Interviewer: One phenylalanine on the arsenical resistance operon repressor is surrounded by side chains from our starting minibinder. Here are the sequences.

Target: MAQDFQLYEKKFKALADQKRLEIMYELCQRGQTCVCDLTEIFEMTQSKLSYHLKILLDAGLIVKETKGTWSYYDLNDAEVNNLLSEELCCIFRKTGKGSCC

Starting binder: DEEERRRRREEKIEVFVRFLKGFGKGSEEFIEEALVNIIDEEAARAILEAIERIKKASTKEDKLKGLAALVKLMALILA

Modelled complex:
């Protein structure tokens, strides 16, 4: 708990899934996105999507904001930039832009 | 030996963190040397192959697939 090792292990587990990386990519492209749009984009049940979002949120890779009755998610740019090199962050960027990292 | 297992896992985590932060900055020589010292040869080869897959990937989808595979190997090695 006083050391970062357990937190890094949680981040590795969160990144170890192609679907979760795709979610991170979409958040990078779109910016803050509501959960309703994410279920449509990924054609997932809300419970399956929420499972992935919880893992990413607990790992600190995304952030959540509740606006009224809706939950909005966004990439945690500072954490992703701190964890991944610029070359790896480019995997998530739009062509010619570094907005996600 | 539980303490030793924890120490070895933390050492692996440090190498993996350095790798992710340094990917593409000419740190591959350091990573190869560190891998040989902390994990078995089969696991080290799998990681190196996953790295090459990311570098050779031409599409975003293949790069994401490669990154997920790389980190999945890291998580398995830590287990």
């Amino acid at each position: 708990m006083a050391q970062d090792f357990q937190l890094y292990e949680k981040k590795f587990k969160a990144l170890a899934d192609q679907k979760r990386l795709e979610i991170m990519y979409e958040l990078c492209q779109r910016g803050q996105t509501c959960v309703c749009d994410l279920t449509e984009i990924f054609e997932m049940t809300q419970s399956k999507l929420s499972y992935h979002l919880k893992i990413l949120l607990d790992a600190g890779l995304i952030v959540k904001e509740t606006k009224g009755t809706w939950s909005y998610y966004d990439l945690n740019d500072a954490e992703v930039n701190n964890l991944l090199s610029e070359e790896l962050c480019c995997i998530f960027r739009k062509t010619g832009k570094g907005s996600c990292c | 030996d539980e303490e030793e297992r924890r120490r070895r896992r933390e050492e692996k985590i440090e190498v993996f963190v350095r790798f992710l932060k340094g990917f593409g900055k000419g740190s591959e020589e350091f990573i190869e040397e560190a891998l040989v010292n902390i994990i078995d040869e089969e696991a080290a080869r799998a990681i190196l192959e996953a790295i090459e897959r990311i570098k050779k990937a031409s599409t975003k989808e293949d790069k994401l697939k490669g990154l997920a595979a790389l980190v999945k190997l890291m998580a398995l090695i830590l287990a």

How do they meet?

Designer: That phenylalanine is F12, and binder helices 1 and 4 lie against it. Every structure and outcome here is a computed prediction, unconfirmed by experiment. Names like F12 always mean target residues, while "position" always means the binder. Each step modifies the incumbent, the best design so far.

Interviewer: Take V to I at position 17, against Y8; L to F at position 20, against F12 and L84; and F to Y at loop position 23, against E87 and L88. Do they leave binding intact?

Designer: No, they impair predicted binding. Position 17 gains F12 and position 20 gains L88, but position 78 loses F12. The larger side chains may disturb the fit.

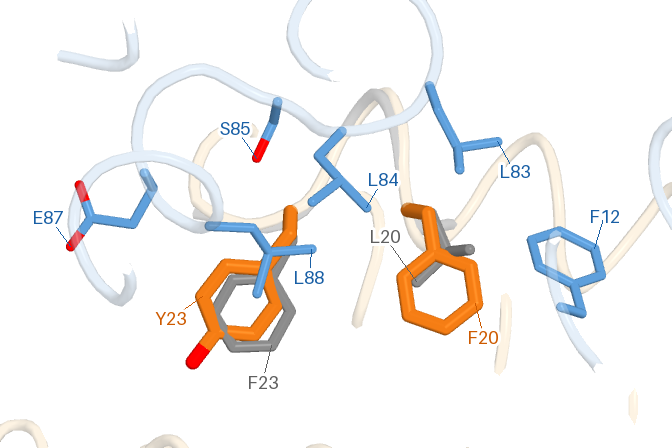
L to F at position 20 and F to Y at position 23, old side chains gray and new orange, with target residues including F12, L84 and L88 in blue. Dashes in these pictures mark polar contacts in a single prediction; the discussion ignores those that don't recur across predictions.

Interviewer: Would E to Y at position 14, grazing F5, L to Y at position 64, against E22, Y25, I91 and F92, and K to Y at position 72, against A16, help or hurt?

Designer: Hurt badly, in the model. Position 64 loses Y25 and F92, so a rigid ring may suit that hollow poorly.

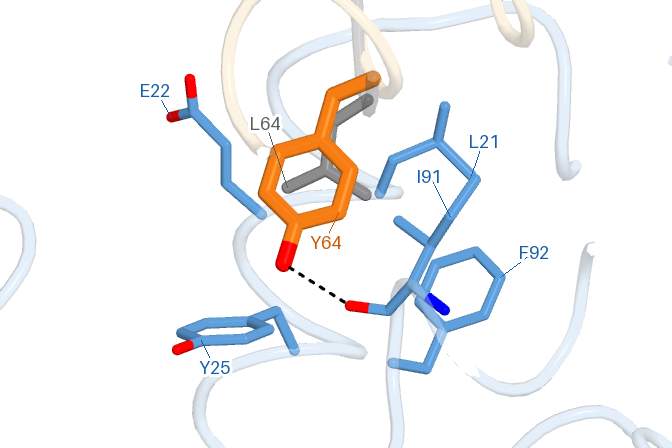
L to Y at position 64, with target E22, Y25, I91 and F92.

Interviewer: Do K to T at position 21, skimming Y8 and N82 through S85, and K to V at position 72, against A16, weaken the interaction?

Designer: Yes, it is predicted to weaken. Threonine settles against L83 and valine keeps A16, so the contacts don't explain it.

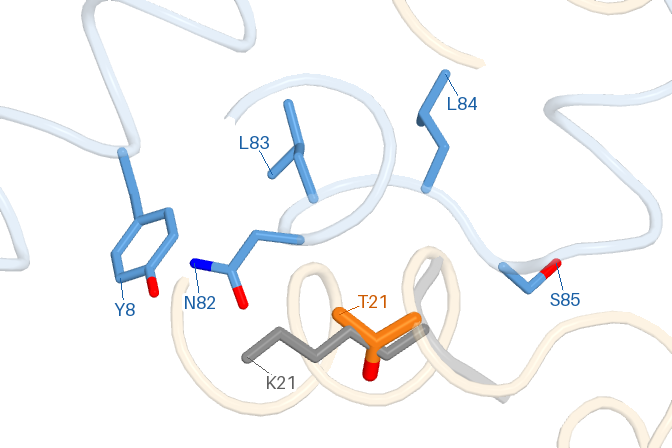
K to T at position 21, with target Y8 and N82 through S85.

Interviewer: Consider R to K at position 9, salt-bridged to E9; K to E at position 21, near L83; and A to L at position 68, against D17 and Q18. Favourable or unfavourable?

Designer: Neither; the prediction is neutral. The salt bridge survives and leucine adds A16 and L21, but position 65 loses Q18 and position 71 loses F12, perhaps cancelling the gain.

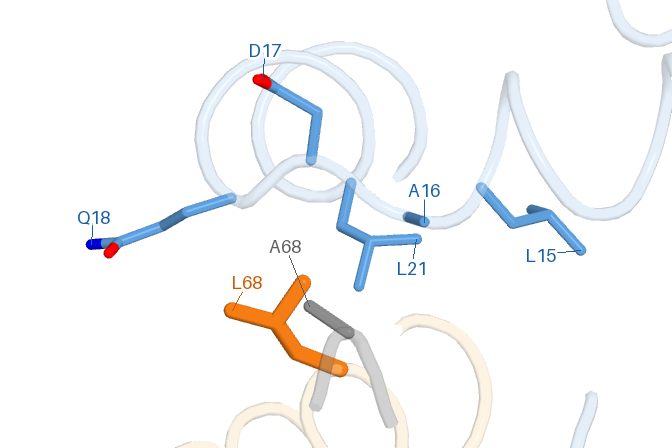
A to L at position 68, with target A16, D17, Q18 and L21.

Interviewer: Does binding survive R to Q at position 6, off the interface; V to A at position 17, against Y8; E to S at position 61, grazing Q18; and L to M at position 64, in its hollow?

Designer: Yes, predicted binding is essentially untouched. Alanine keeps Y8, and flexible methionine trades F92 for L21, apparently an even exchange. The starting design remains the incumbent.

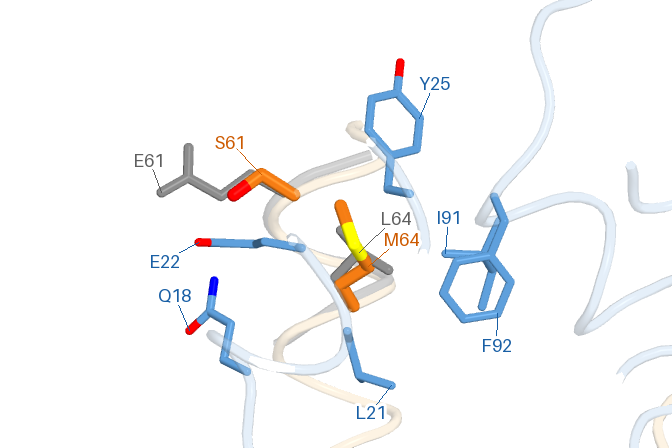
L to M at position 64 and E to S at position 61, with target Q18, L21 and F92.

Interviewer: Would E to A at position 14, grazing F5, and A to V at position 75, with no lasting contact, help or hurt?

Designer: Help, by the prediction, and both substitutions enter the incumbent. Valine reaches from helix 4 to F12 and K13, plausibly burying more nonpolar surface, though helix-friendly alanine at position 14 may contribute.

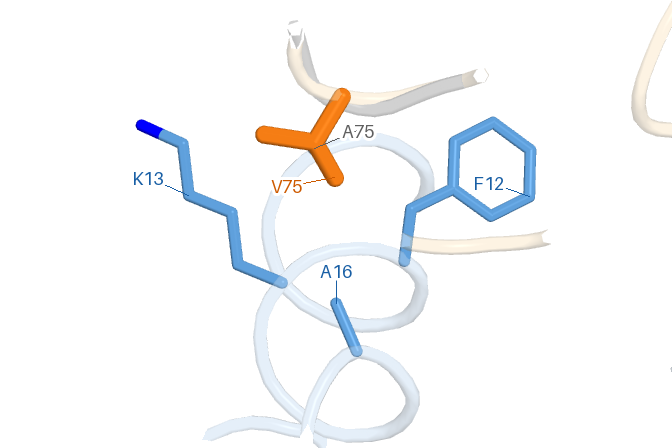
A to V at position 75, with target F12, K13 and A16.

Interviewer: Do L to W at position 20, against F12 and L84, G to F at position 22, grazing S85, and K to Y at position 63, against I91, weaken the interaction?

Designer: Yes, sharply, in the model. Tryptophan and tyrosine add contacts around L88 and C89, but position 23 loses its backbone hydrogen bond to S85 and position 78 loses F12. Bulk, or losing glycine, may distort the loop.

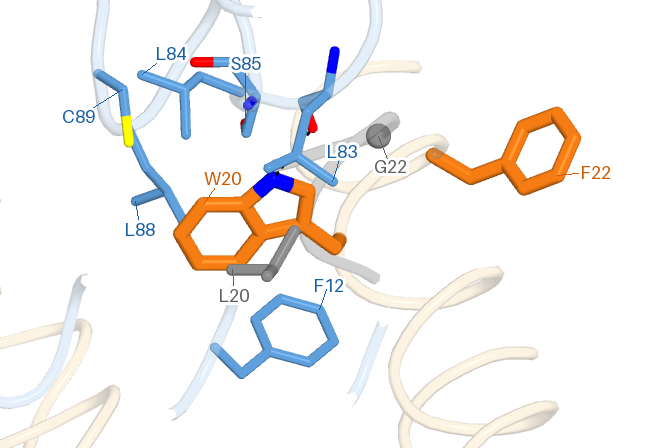
L to W at position 20 and G to F at position 22, with target F12, S85 and L88.

Interviewer: How would you rate E to G at position 10, against F5; A to M at position 14, grazing F5; K to F at position 63, against I91; and K to L at position 72, against A16?

Designer: Strongly unfavourable for predicted binding. No reliable arrangement emerges, so there are no contacts to interpret. Glycine might loosen helix 1.

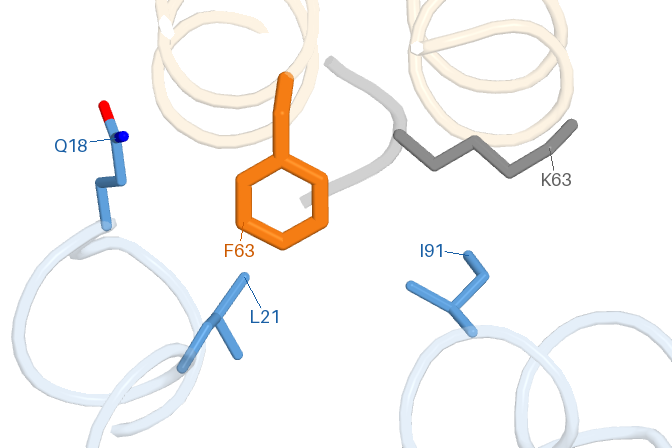
K to F at position 63, overlaid on the earlier design's pose, with target Q18, L21 and I91.

Interviewer: Do L to F at position 67, against L21 and F92, and V to M at position 71, against F12, L15 and A16, leave binding intact?

Designer: Yes, computed binding hardly moves, and the incumbent stays. Phenylalanine adds L84, L88 and I91, while methionine keeps valine's partners. This patch seems to tolerate larger hydrophobic groups without rewarding them.

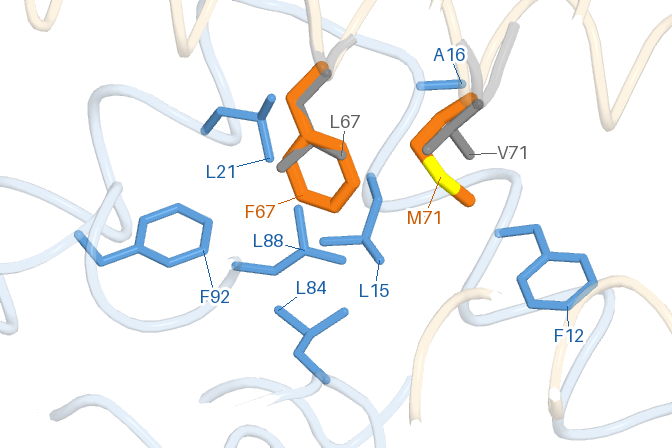
L to F at position 67 and V to M at position 71, with target F12, L21 and F92.

Interviewer: Take F to L at position 23, against E87 and L88; L to M at position 64, in its hollow; A to Y at position 68, against D17 and Q18; and V to T at position 75, against F12 and K13. Help or hurt?

Designer: They are expected to hurt. Position 23 loses E87 and its S85 hydrogen bond, and threonine puts a hydroxyl near F12. Either could matter, as could tyrosine's bulk; the methionine is tolerated in an earlier step.

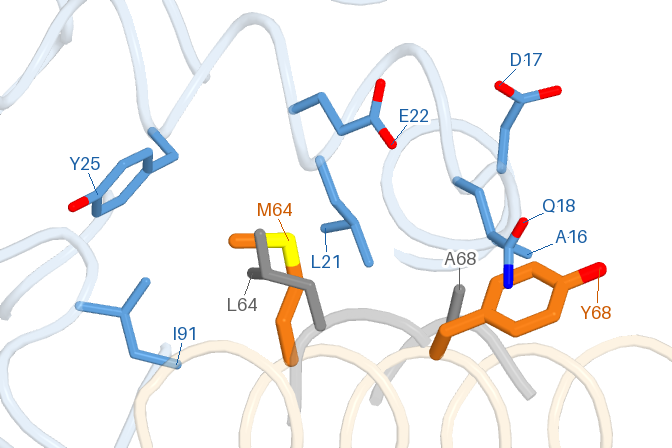
L to M at position 64 and A to Y at position 68, with target D17, Q18 and Y25.

Interviewer: Is the interaction weakened by R to K at position 9, paired with E9; A to M at position 34, off the interface in helix 2; and K to R at position 60, touching Y25 and the C90 and R93 backbone?

Designer: No, the modelled interaction tightens, and all three carry forward. Arginine hydrogen-bonds to Y25 and the I91 and R93 backbone, while position 9 keeps its salt bridge. Arginine's broad, donor-rich tip is a plausible cause, though not an isolated one.

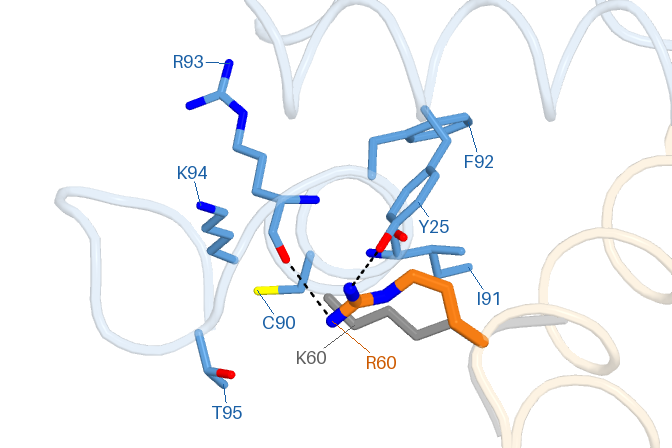
K to R at position 60, with target Y25, I91 and R93.

Interviewer: Judge F to E at position 23, against E87 and L88; L to Y at position 64, now against L21, E22, I91 and F92; and K to F at position 72, against A16.

Designer: Very unfavourable, as computed. Tyrosine gains contacts this time, but position 23 lets go. Glutamate probably covers L88 poorly and is repelled by E87.

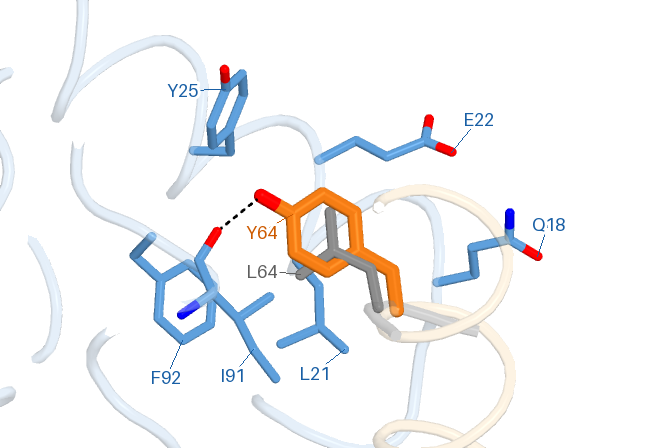
L to Y at position 64, with target L21, Y25, I91 and F92.

Interviewer: Does binding withstand E to A at position 10, against F5; L to I at position 20, against F12 and L84; and L to Q at position 67, against L21, L88 and F92?

Designer: No, predicted binding suffers greatly, with no trustworthy placement of the binder. Polar glutamine in a greasy patch is one suspect, isoleucine's branching another.

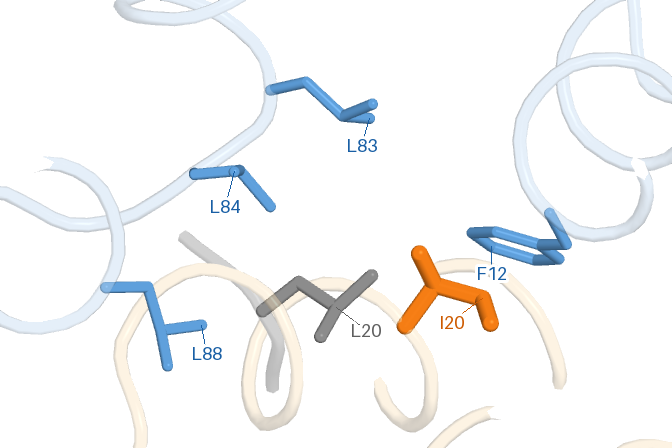
L to I at position 20, overlaid on the earlier design's pose, with target F12 and L84.

Interviewer: Would it help or hurt to combine G to N at position 22, grazing S85; F to S at position 23, against E87 and L88; E to Y at position 61, grazing Q18; and L to K at position 78, against F12?

Designer: Hurt considerably, the model says. Tyrosine reaches E22, but serine only brushes the target and position 78 leaves F12. Lost hydrophobic cover is the likely cost.

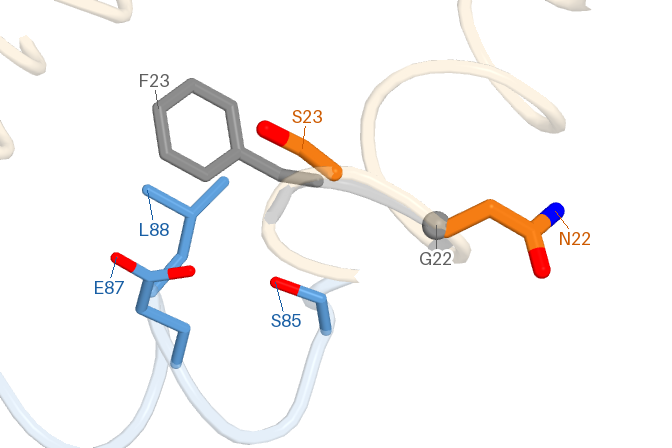
F to S at position 23 and G to N at position 22, with target S85, E87 and L88.

Interviewer: Take I to D at position 13, against F5 and Y8; K to L at position 55, off the interface; R to H at position 60, bonded to Y25; and L to I at position 64, in its hollow. Does the interaction weaken?

Designer: Yes, the predicted loss is large. The binder shifts, histidine lacks arginine's hydrogen bonds, and helix 1 loses contacts with F5, E9 and F12. Aspartate beside aromatic rings may unseat that helix.

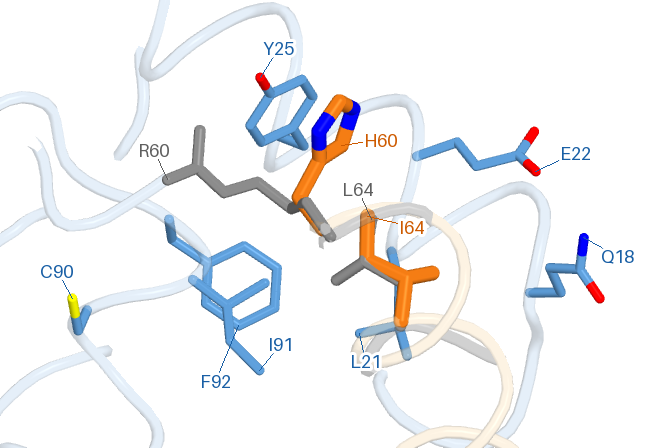
L to I at position 64 and R to H at position 60, with target Y25, I91 and F92.

Interviewer: Are R to E at position 45, off the interface in helix 3, and V to M at position 71, against F12, L15 and A16, favourable or unfavourable?

Designer: Neither; they look neutral in the model and aren't kept. Methionine holds the same partners and position 13 gains F12, apparently too little to matter.

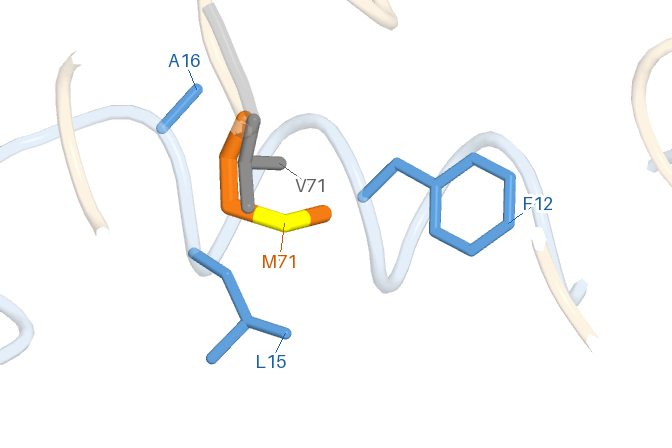
V to M at position 71, with target F12, L15 and A16.

Interviewer: Do A to E at position 68, against D17 and Q18, and V to A at position 75, against F12 and K13, leave binding intact?

Designer: No, they severely impair computed binding. Glutamate hydrogen-bonds to the Q18 backbone but sits by acidic D17, and position 75 loses both partners. Repulsion and lost packing may each contribute.

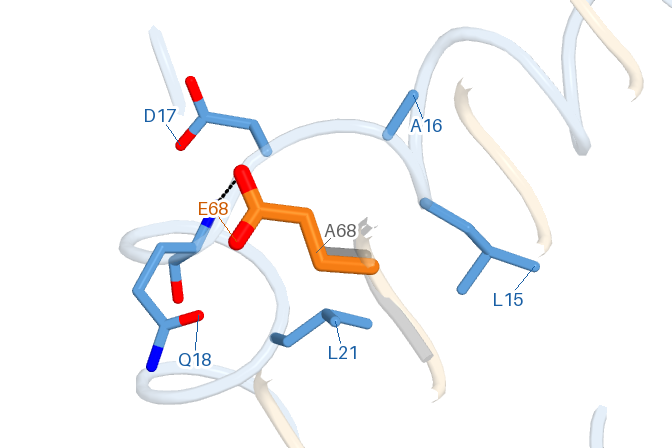
A to E at position 68, with target D17, Q18 and L21.

Interviewer: Consider E to R at position 2 and I to M at position 51, both off the interface; V to A at position 17, against Y8 and F12; and V to M at position 71, against F12, L15 and A16. Help or hurt?

Designer: They are predicted to help, and all four are kept. Position 13 gains F12 as position 17 releases it, and lysine at position 21 hydrogen-bonds to the N81 and L84 backbone. The substitutions at positions 17 and 71 each appear in neutral steps, so their combination or the remote changes may be responsible.

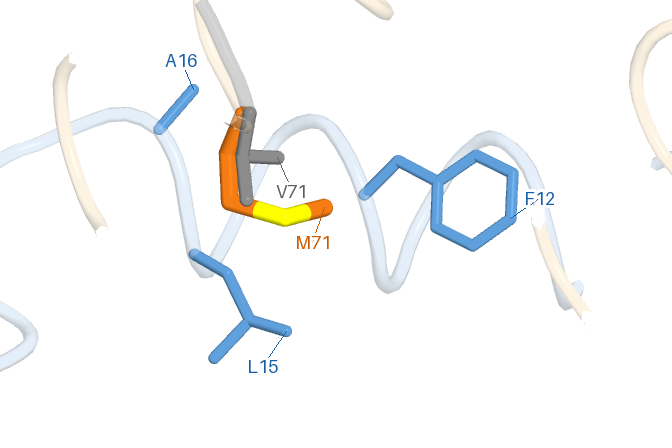
V to M at position 71, with target F12, L15 and A16.

Interviewer: Which design is best overall?

Designer: That incumbent, predicted to bind far better than the start: DREERRRRKEEKIAVFARFLKGFGKGSEEFIEEMLVNIIDEEAARAILEAMERIKKASTREDKLKGLAALMKLMVLILA

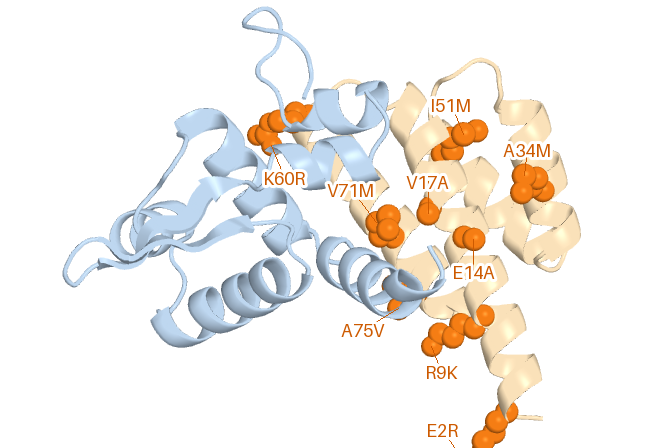
The final complex, target pale blue and binder pale orange, with side chains that differ from the start as orange spheres.

Interviewer: What does this target want from a binder?

Designer: The predictions favour hydrophobic cover around F12 from both helices: I at position 13, F at position 16, L at positions 20 and 78, V or M at position 71, and V at position 75. They favour F at loop position 23, lying on E87 and L88 with its backbone bonded to S85. Toward L21, I91 and F92, they accept L or M at position 64 and L or F at position 67. At the edges, they favour a positive charge at position 9 for E9, R at position 60 for Y25, and retained lysines at positions 21, 63 and 72.

Because substitutions come in groups, individual warnings are inferences. Still, the predictions favour avoiding aromatic rings at positions 20 and 64, acids facing D17 or E87, and polar replacements at positions 13, 23, 67 and 78.